One tryptophan gives this target site its character: a broad, greasy side chain in a loop, with a proline close by and charged residues not far off. The target is a WG repeat-containing protein from Gammaproteobacteria, and the binder is a nanobody. Every structure and outcome here comes from computation on modelled interfaces; no experiment has tested any of them.

The target sequence is: RILINNNGVNLSENTFDDIRPFNPDIAVAKIGVYDKHKKIDYRYGYINTHGEWVIPATYTAASDFNNGFAVVSRDVKQIIINASGDITTIVPNKIKMEPLNNGYWLKTFLKNSKGKQISISNEIIKNKDEVVVKNVNPVLVAK

The starting nanobody is: DVQLQASGGGSVQAGGSLRLSCVASQNLDDFFQMGWYRQVPGSQRERVALIQGGFIKYAGSVEGRFTISRDNAKNSIYLQMNNLKPEDSAVYYCRASLYEIYWGQGTQVTVSS

The predicted pose of the binder on its target:
């Protein structure tokens, strides 16, 4: 994929496997990872409106920014970054973070049961630390 | 455990140069992100330079004057600071991220007019 302006003029020398919508001046973009000409995976980063990398394509998953923060992954490890690309938080393995909207996040507490990650409870949080809604899910025990 | 040892600070006249060093207790390829930050008393730490894989980014105020680099054989990152200005005076910290966010101890840089 090639980034173009409203006049069909190329804005970047970079090419991408996909580009998500800008929000508003930054977008998630992904590139392929190849082994002997075979695409084996993707890497995600963030580009500006000129198609330049602002945050390098080093992550295996990436969310859109949610009020100045995004959640990205390196394999199974989740990481919170700010709009400048600084890593602000390393998410513990027993927690999953998902952005909602307008600064709200779904924080899910996980338990490893017989090699399987299961959800045991969750919270909706605002401003990174304000619990707004508290849910308690029963732990699912394998039968 | 991850340890970062920063050094190389000191006093210099405006227009001078200093080179900061940060030695990590393990291979630099283990870290997701490394960088240099600085703090003036009464302010928050601000990023000066970031290195992540082959990607390098500088604060606008130091771009063209400062250079971050790495030496994997010595488990070290460096900050070469040229054409120093009085406003560059601060405590400088190296930072790395892996399991957690790790900080080195600060090293004072003082630039006199």
């Amino acid at each position: 994929r090639i980034l173009i302006n409203n006049n069909g003029v190329n804005l970047s020398e970079n090419t991408f496997d996909d580009i998500r919508p800008f929000n508003p001046d930054i977008a998630v973009a992904k590139i392929g990872v190849y082994d002997k000409h075979k695409k084996i995976d993707y890497r995600y980063g963030y580009i500006n409106t000129h198609g330049e990398w602002v945050i390098p394509a080093t992550y295996t998953a990436a969310s859109d920014f949610n009020n100045g923060f995004a959640v990205v992954s390196r394999d199974v490890k989740q990481i919170i970054i700010n709009a400048s690309g600084d890593i602000t938080t390393i998410v513990p393995n027993k927690i999953k973070m998902e952005p909602l909207n307008n600064g709200y996040w779904l924080k899910t507490f996980l338990k490893n049961s017989k090699g399987k990650q299961i959800s045991i409870s969750n919270e909706i949080i605002k401003n990174k630390d304000e619990v707004v809604v508290k849910n308690v899910n029963p732990v699912l025990v394998a039968k | 455990d991850v340890q970062l040892q920063a050094s190389g600070g000191g006093s210099v006249q405006a227009g001078g140069s200093l080179r900061l060093s940060c030695v990590a207790s393990q291979n630099l390829d283990d870290f997701f992100q490394m960088g240099w930050y600085r703090q003036v008393p009464g302010s928050q730490r601000e990023r000066v330079a970031l290195i992540q894989g082959g990607f390098i980014k500088y604060a606008g105020s130091v771009e063209g004057r400062f250079t971050i680099s790495r030496d994997n054989a010595k488990n070290s990152i460096y900050l070469q600071m040229n054409n120093l200005k009085p406003e560059d005076s601060a405590v400088y910290y190296c930072r790395a991220s892996l399991y957690e966010i790790y900080w080195g101890q600060g090293t004072q840089v003082t630039v006199s007019s």

Numbers run sequentially along each chain as shown. The tryptophan is the target's W53, followed by V54, I55 and P56. In the starting model, the binder's F55 packs on V54 and P56, while its Q52 reaches P56, T58 and Y59. Further along, the binder's Q33 and R95 bond to the target's backbone around I87, and its R47 forms a salt bridge with the target's D86. The parent sequence is whichever design is best so far, and each new design is judged against it.

The binder is first changed by D30->S + Q33->Y. D30 has no steady contact with the target, but Q33 packs on I87 and its side chain hydrogen-bonds to the backbone of G85 and I87. What follows for binding is, by prediction, a large impairment, so the parent sequence stays. The model gives no reliable placement for either new residue. Tyrosine is bulkier than glutamine and may not fit the same spot, though the pair doesn't separate the two effects.

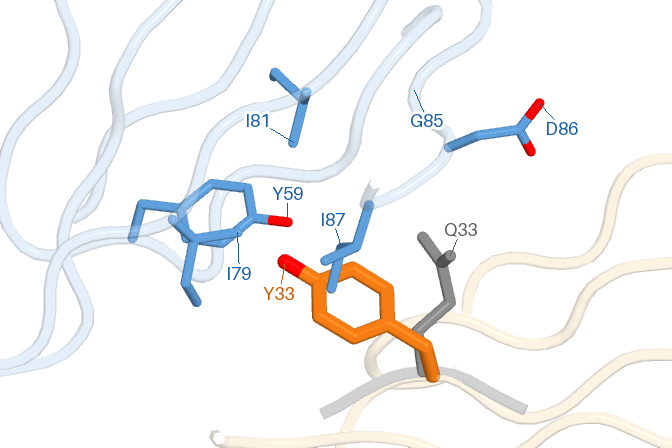
Q33->Y laid onto the earlier design's pose, with the old side chain gray, the new one orange and the target's Y59, I79, I81, G85, D86 and I87 blue. The close-ups each come from a single predicted structure, whose polar contacts are dashed; a bond that most other predictions lack is treated as absent in the text.

The next design carries a single mutation, F55->K, at the ring that packs on the target's V54 and P56. It leaves a much weaker binder, the model predicts, and the parent sequence is kept. K55 has no dependable position in the model. A likely reason is that a charged lysine is a poor swap for an aromatic ring on a greasy surface.

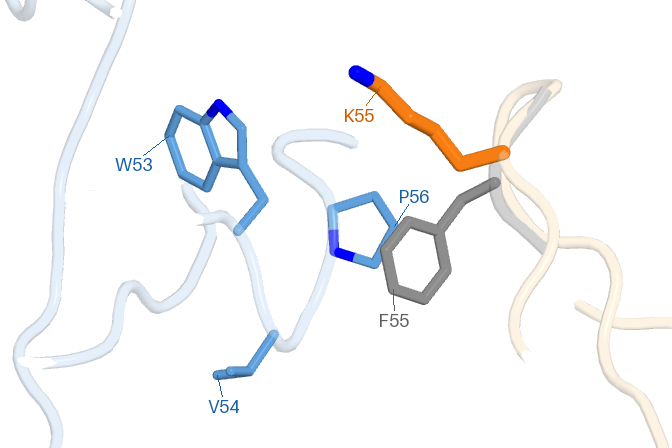
F55->K beside the target's W53, V54 and P56.

Now three mutations come together: F32->H + F55->Y + I101->L. F32 packs on the target's R74 and I79, F55 on V54 and P56, and I101 on T88. The combined substitution is predicted to be neutral with respect to affinity, and the parent sequence stands. H32 keeps its packing and adds a hydrogen bond to R74; Y55 holds P56 and bonds to the backbone of V54. L101 makes only light contact, and Q52 loses its packing on P56. Gains and losses may simply offset each other.

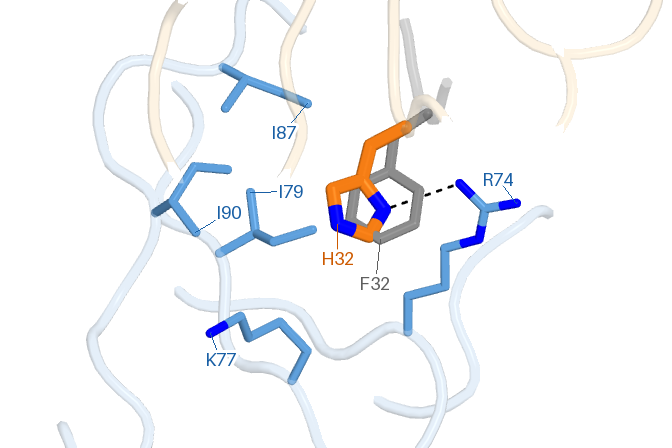
F32->H with the target's R74, K77, I79, I87 and I90.

F32->V + I101->D alters two of the same positions, again starting from F32 on R74 and I79 and I101 on T88. Predicted effect on affinity: strongly detrimental. The parent sequence is unchanged, and neither new side chain can be placed with confidence. Aspartate puts a charge where an oily side chain had been, which may be the larger problem, but the pair can't prove it.

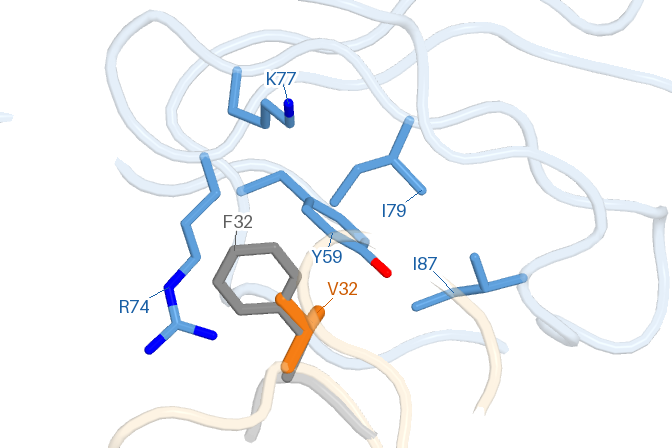
F32->V with the target's Y59, R74, K77, I79 and I87.

The binder is changed by K57->E alone. K57 sits in CDR2, just grazing the target's V54 and S84. What follows for binding is a predicted impairment, plain but not extreme, and the parent sequence remains. E57 has no trustworthy pose. The mutation reverses the charge, and the target's D86 lies near S84 in sequence, so repulsion is possible; the light starting contacts say little more.

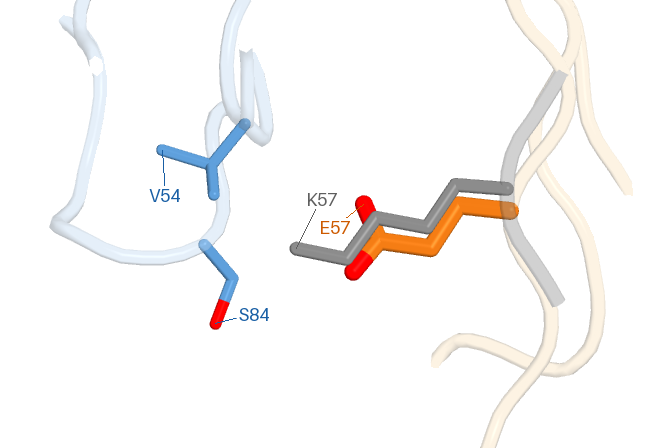
K57->E near the target's V54 and S84.

F55->R returns to the ring over V54 and P56. This mutation leaves a far weaker binder by the model's estimate, and the parent sequence is retained. R55 can't be positioned reliably. Arginine is longer than lysine but carries the same positive charge, which probably suits this greasy patch no better.

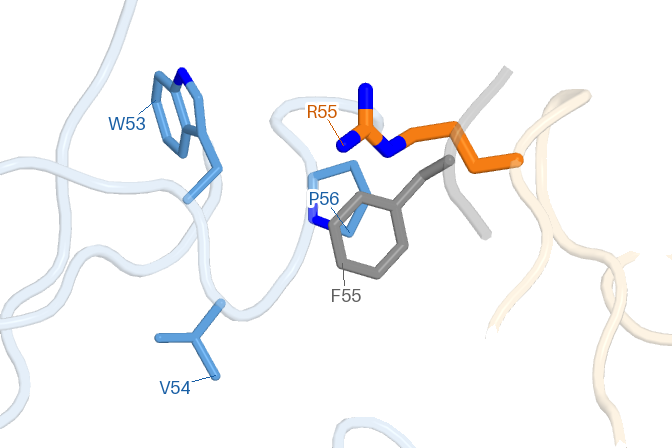
F55->R with the target's W53, V54 and P56.

Next is F32->N + Q52->E + Y99->D. F32 packs on R74 and I79; Q52 packs on P56 and hydrogen-bonds to T58 and Y59; Y99 only skims I90. The triple substitution is predicted to reduce affinity, and the parent sequence holds its place. None of the new residues has a settled pose. Losing the ring at 32 or the neutral amide at 52 could each contribute, and nothing here separates them.

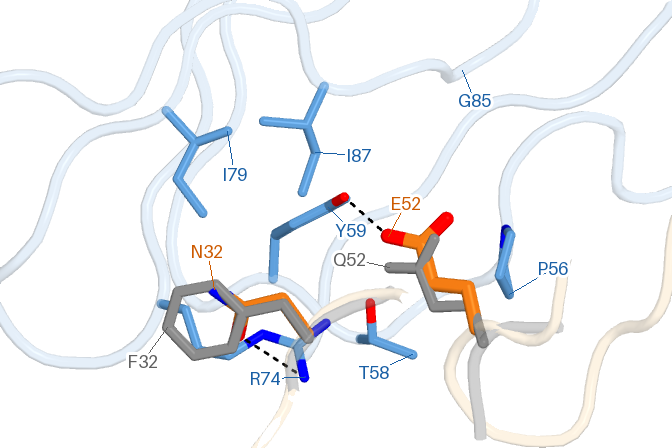
F32->N and Q52->E with the target's P56, T58, Y59, R74, I79, G85 and I87.

F55->R comes back with company: F55->R + R95->M + E100->M. F55 covers V54 and P56, R95 hydrogen-bonds to the backbone of I87, and E100 lies loosely near I90. Expected effect on affinity: severely detrimental, so the parent sequence carries on. No new side chain is placed with confidence. Methionine can't replace arginine's polar bond to I87, and R55 brings its charge again; either could be responsible.

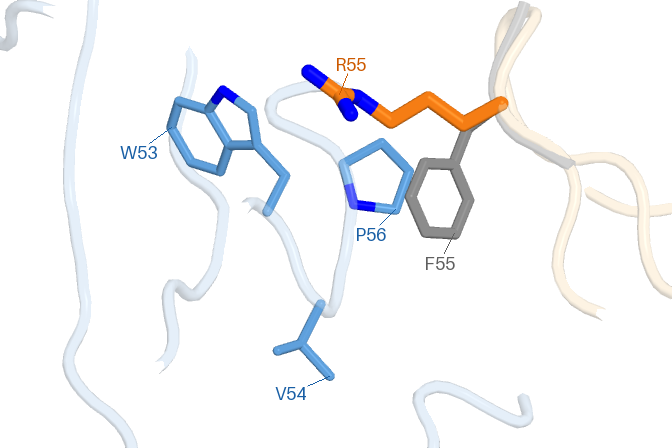
F55->R laid onto the earlier design's pose, with the target's W53, V54 and P56.

The binder is changed by Y99->D on its own, at a CDR3 position that barely meets the target's I90. What follows for binding is a predicted enhancement, and this design becomes the parent sequence. D99 itself touches no more than Y99 did. The gains appear elsewhere: F32 now packs on I87, and K57 hydrogen-bonds to the backbone of V54 and S84. Why a change at 99 should bring them about isn't clear from the contacts.

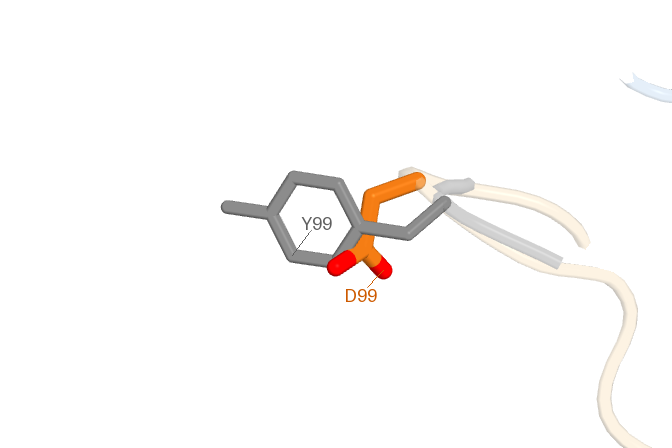
Y99->D, where no target residue is close enough to be drawn.

F32->V + S97->A builds on that parent, in which F32 packs on T58, Y59, R74 and I87, and S97 lightly touches I87. The pair leaves a stronger binder, according to the prediction, and both mutations are carried forward. V32 packs on R74, I79 and I87, and A97 now packs on I87, although Y37 loses its hydrogen bond to D86. Two small, nonpolar side chains probably suit the isoleucines here, but the credit is shared.

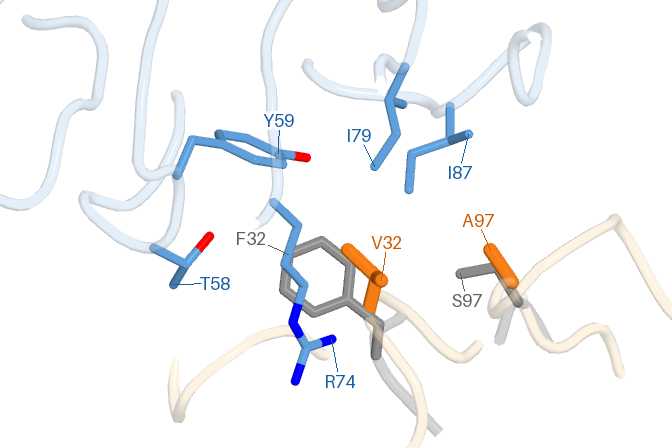
F32->V and S97->A with the target's T58, Y59, R74, I79 and I87.

The next design combines Q52->R + F55->N + L98->G. Q52 holds P56, T58 and Y59; F55 now packs on W53 as well as V54 and P56; L98 is only near I90. The triple substitution is predicted to reduce affinity sharply, leaving the parent sequence in place. The new residues have no credible poses. Asparagine is small and polar where a large greasy group had been, a plausible cause among three.

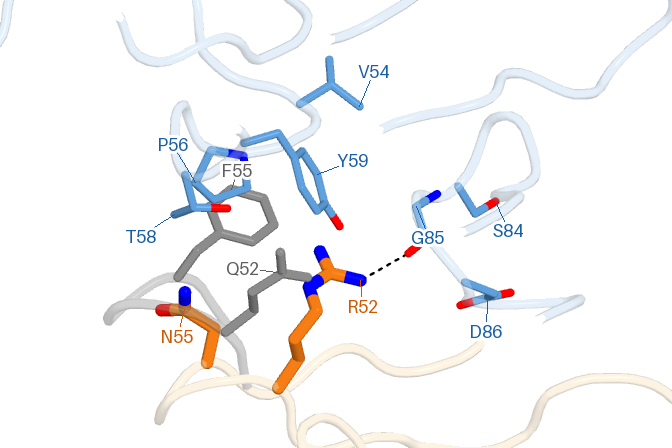
Q52->R and F55->N with the target's V54, P56, T58, Y59, S84, G85 and D86.

L98->F tests that CDR3 leucine alone, with its slight contact to I90. Predicted effect on affinity: detrimental, so the parent sequence stays. F98 touches I90 no better. F31 gains packing on T58 and R47 a bond to the backbone of S84, but V32 loses I87, Q52 its bond to T58, and K57 its bond to S84. The larger ring may be pushing neighbors out of place.

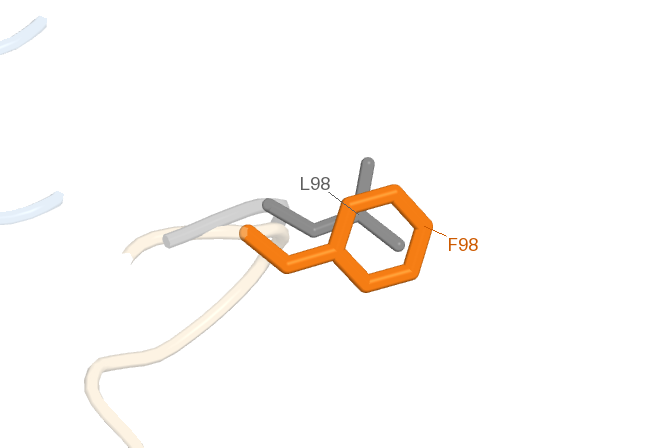
L98->F, where no target residue is close enough to be drawn.

The binder is changed by E100->I, another single mutation in CDR3, at a residue just brushing I90. What follows for binding is no net effect, in the model's view, and the parent sequence remains. I100 has the same faint contact, so swapping a charge for a greasy side chain appears to matter little here.

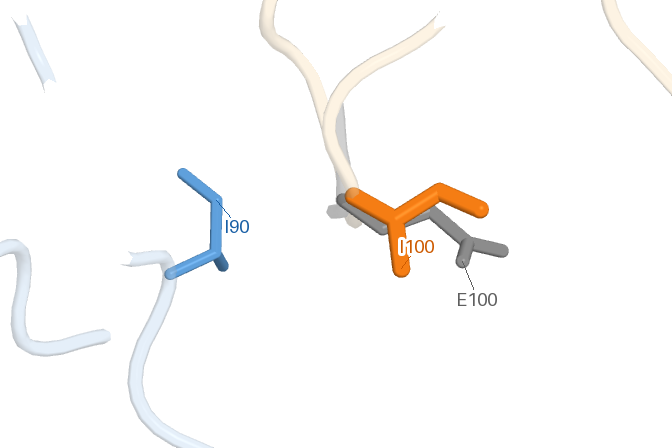
E100->I with the target's I90.

F31->D + F55->L + E100->M touches three positions: F31 is marginally near R74, F55 packs on W53, V54 and P56, and E100 grazes I90. Together they leave a stronger binder, the prediction says, and all three enter the parent sequence. D31 packs on T58, and L55 keeps the contacts of F55 while adding I55. M100 gains nothing, and V32 loses I87. Leucine is still nonpolar and less bulky than phenylalanine, which may help it settle, though the three aren't separated.

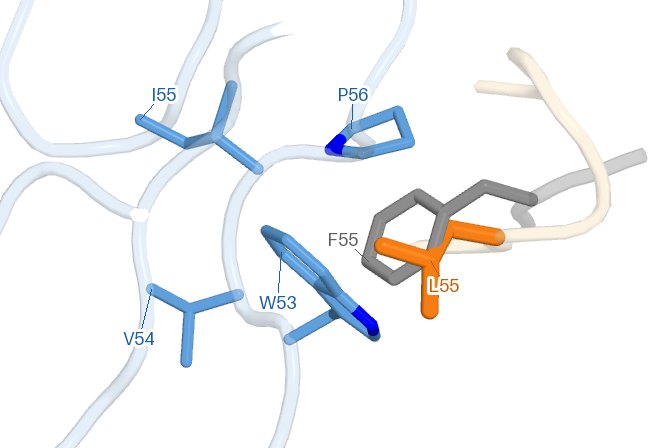
F55->L with the target's W53, V54, I55 and P56.

D31->G + Q52->E + L55->F starts from D31 on T58, Q52 on P56, T58 and Y59, and L55 on W53 through P56. The triple substitution is predicted to reduce affinity greatly, and the parent sequence is kept. E52 forms a salt bridge with R74 but gives up all of Q52's contacts. F55 loses W53 and I55, G31 hardly meets R74, and K57 drops its bond to V54, while L50 gains packing on D86. One new salt bridge probably can't repay those losses.

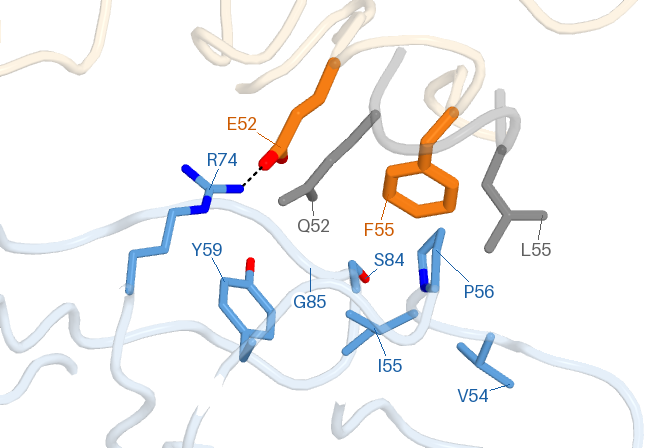
L55->F and Q52->E with the target's V54, I55, P56, Y59, R74, S84 and G85.

G53->Q changes the binder's own residue 53, a glycine lightly touching P56 and T58. Expected effect on affinity: none, so the parent sequence stands. Q53 packs on P56 and T58 and hydrogen-bonds to T58, and K57 packs on S84. In exchange, D31 loses T58, Q52 its bond to T58, and L55 its packing on I55. The longer side chain seems to take over contacts its neighbors already made.

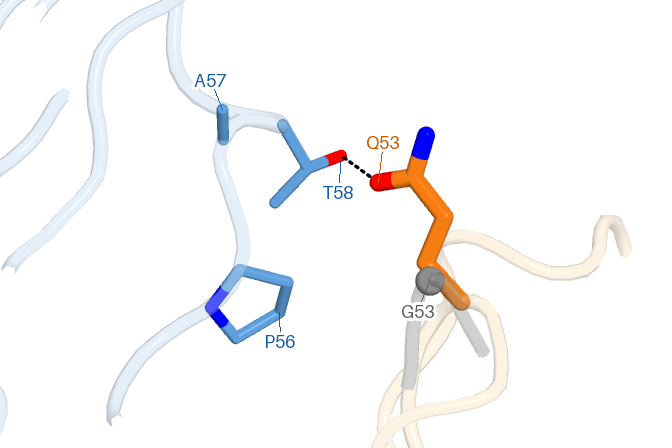
G53->Q with the target's P56, A57 and T58.

The binder is changed by D31->N + D99->P. D31 packs on T58, and D99 sits loosely near K77 and I90. What follows for binding is a large predicted impairment, and the parent sequence is unchanged. Neither replacement has a firm pose. Proline stiffens the backbone, which could disturb CDR3, but the loss of charge at 31 can't be ruled out.

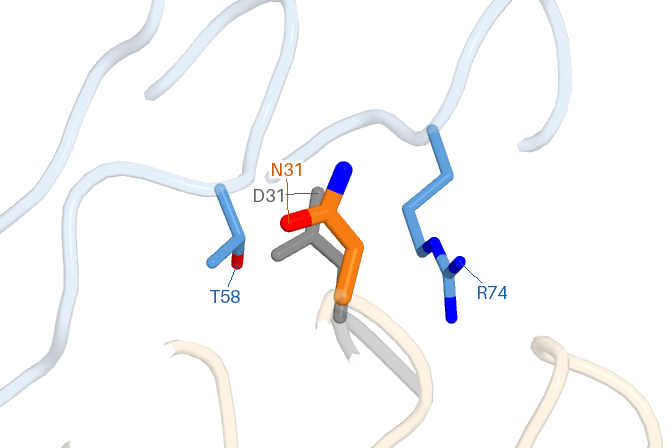
D31->N with the target's T58 and R74.

L50->I + L55->F + I101->M takes L50, which slightly touches D86, L55 on W53 through P56, and I101 on I90. The trio leaves a weaker binder by prediction, and the parent sequence holds. I50 and R47 now pack on D86, and M101 reaches I87, T88, T89 and I90, yet F55 keeps only W53 and P56. The added contacts don't explain the decline; the poorer cover at 55 might.

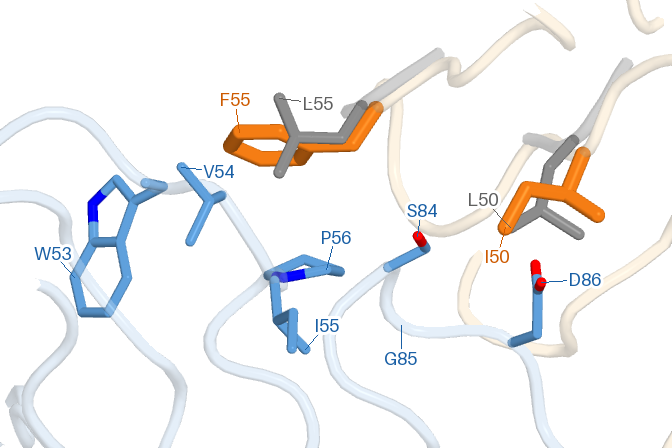
L55->F and L50->I with the target's W53, V54, I55, P56, S84, G85 and D86.

The best design overall therefore carries F31->D, F32->V, F55->L, S97->A, Y99->D and E100->M, and is predicted to bind far better than the start: DVQLQASGGGSVQAGGSLRLSCVASQNLDDDVQMGWYRQVPGSQRERVALIQGGLIKYAGSVEGRFTISRDNAKNSIYLQMNNLKPEDSAVYYCRAALDMIYWGQGTQVTVSS

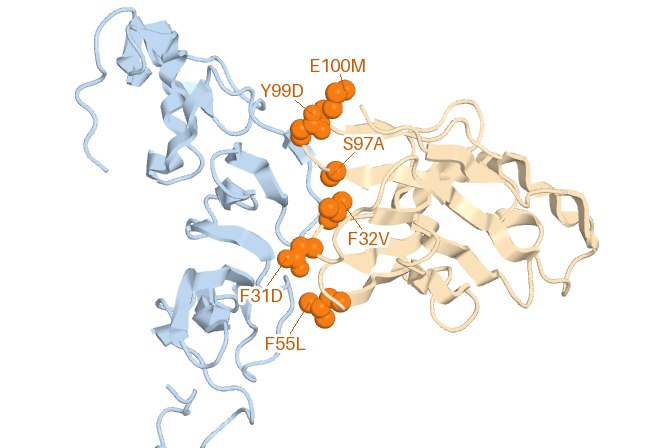
The whole final complex, with the target pale blue, the binder pale orange and the side chains that differ from the start as orange spheres.

What does this target want from a binder? Above all, the predictions favor a nonpolar side chain at 55 to cover W53, V54, I55 and P56. Lysine and arginine each fare badly there alone. Leucine looks better than phenylalanine, but every comparison of those two includes other mutations. At 52, a neutral glutamine serves P56, T58 and Y59; glutamate and arginine appear only in losing combinations. K57 should stay positive, since glutamate alone weakens the predicted binding.

Around the target's I87, the predictions favor keeping the polar side chains of Q33 and R95, which bond to its backbone, with a small alanine at 97. Valine at 32 fits the best design, though it also appears in a poor one alongside aspartate at 101. That makes a nonpolar residue at 101 the safer choice. R47 bridges D86 and is never varied, so its importance is only inferred.

At the rim, aspartate at 99 helps by itself for reasons the contacts don't show, while position 100 tolerates isoleucine. Aspartate at 31 belongs to the best design, but its own share is unknown. The things to avoid are charge against the W53 to P56 patch, extra bulk at 98 and, more tentatively, proline at 99. A new contact is worth having only if its neighbors keep theirs.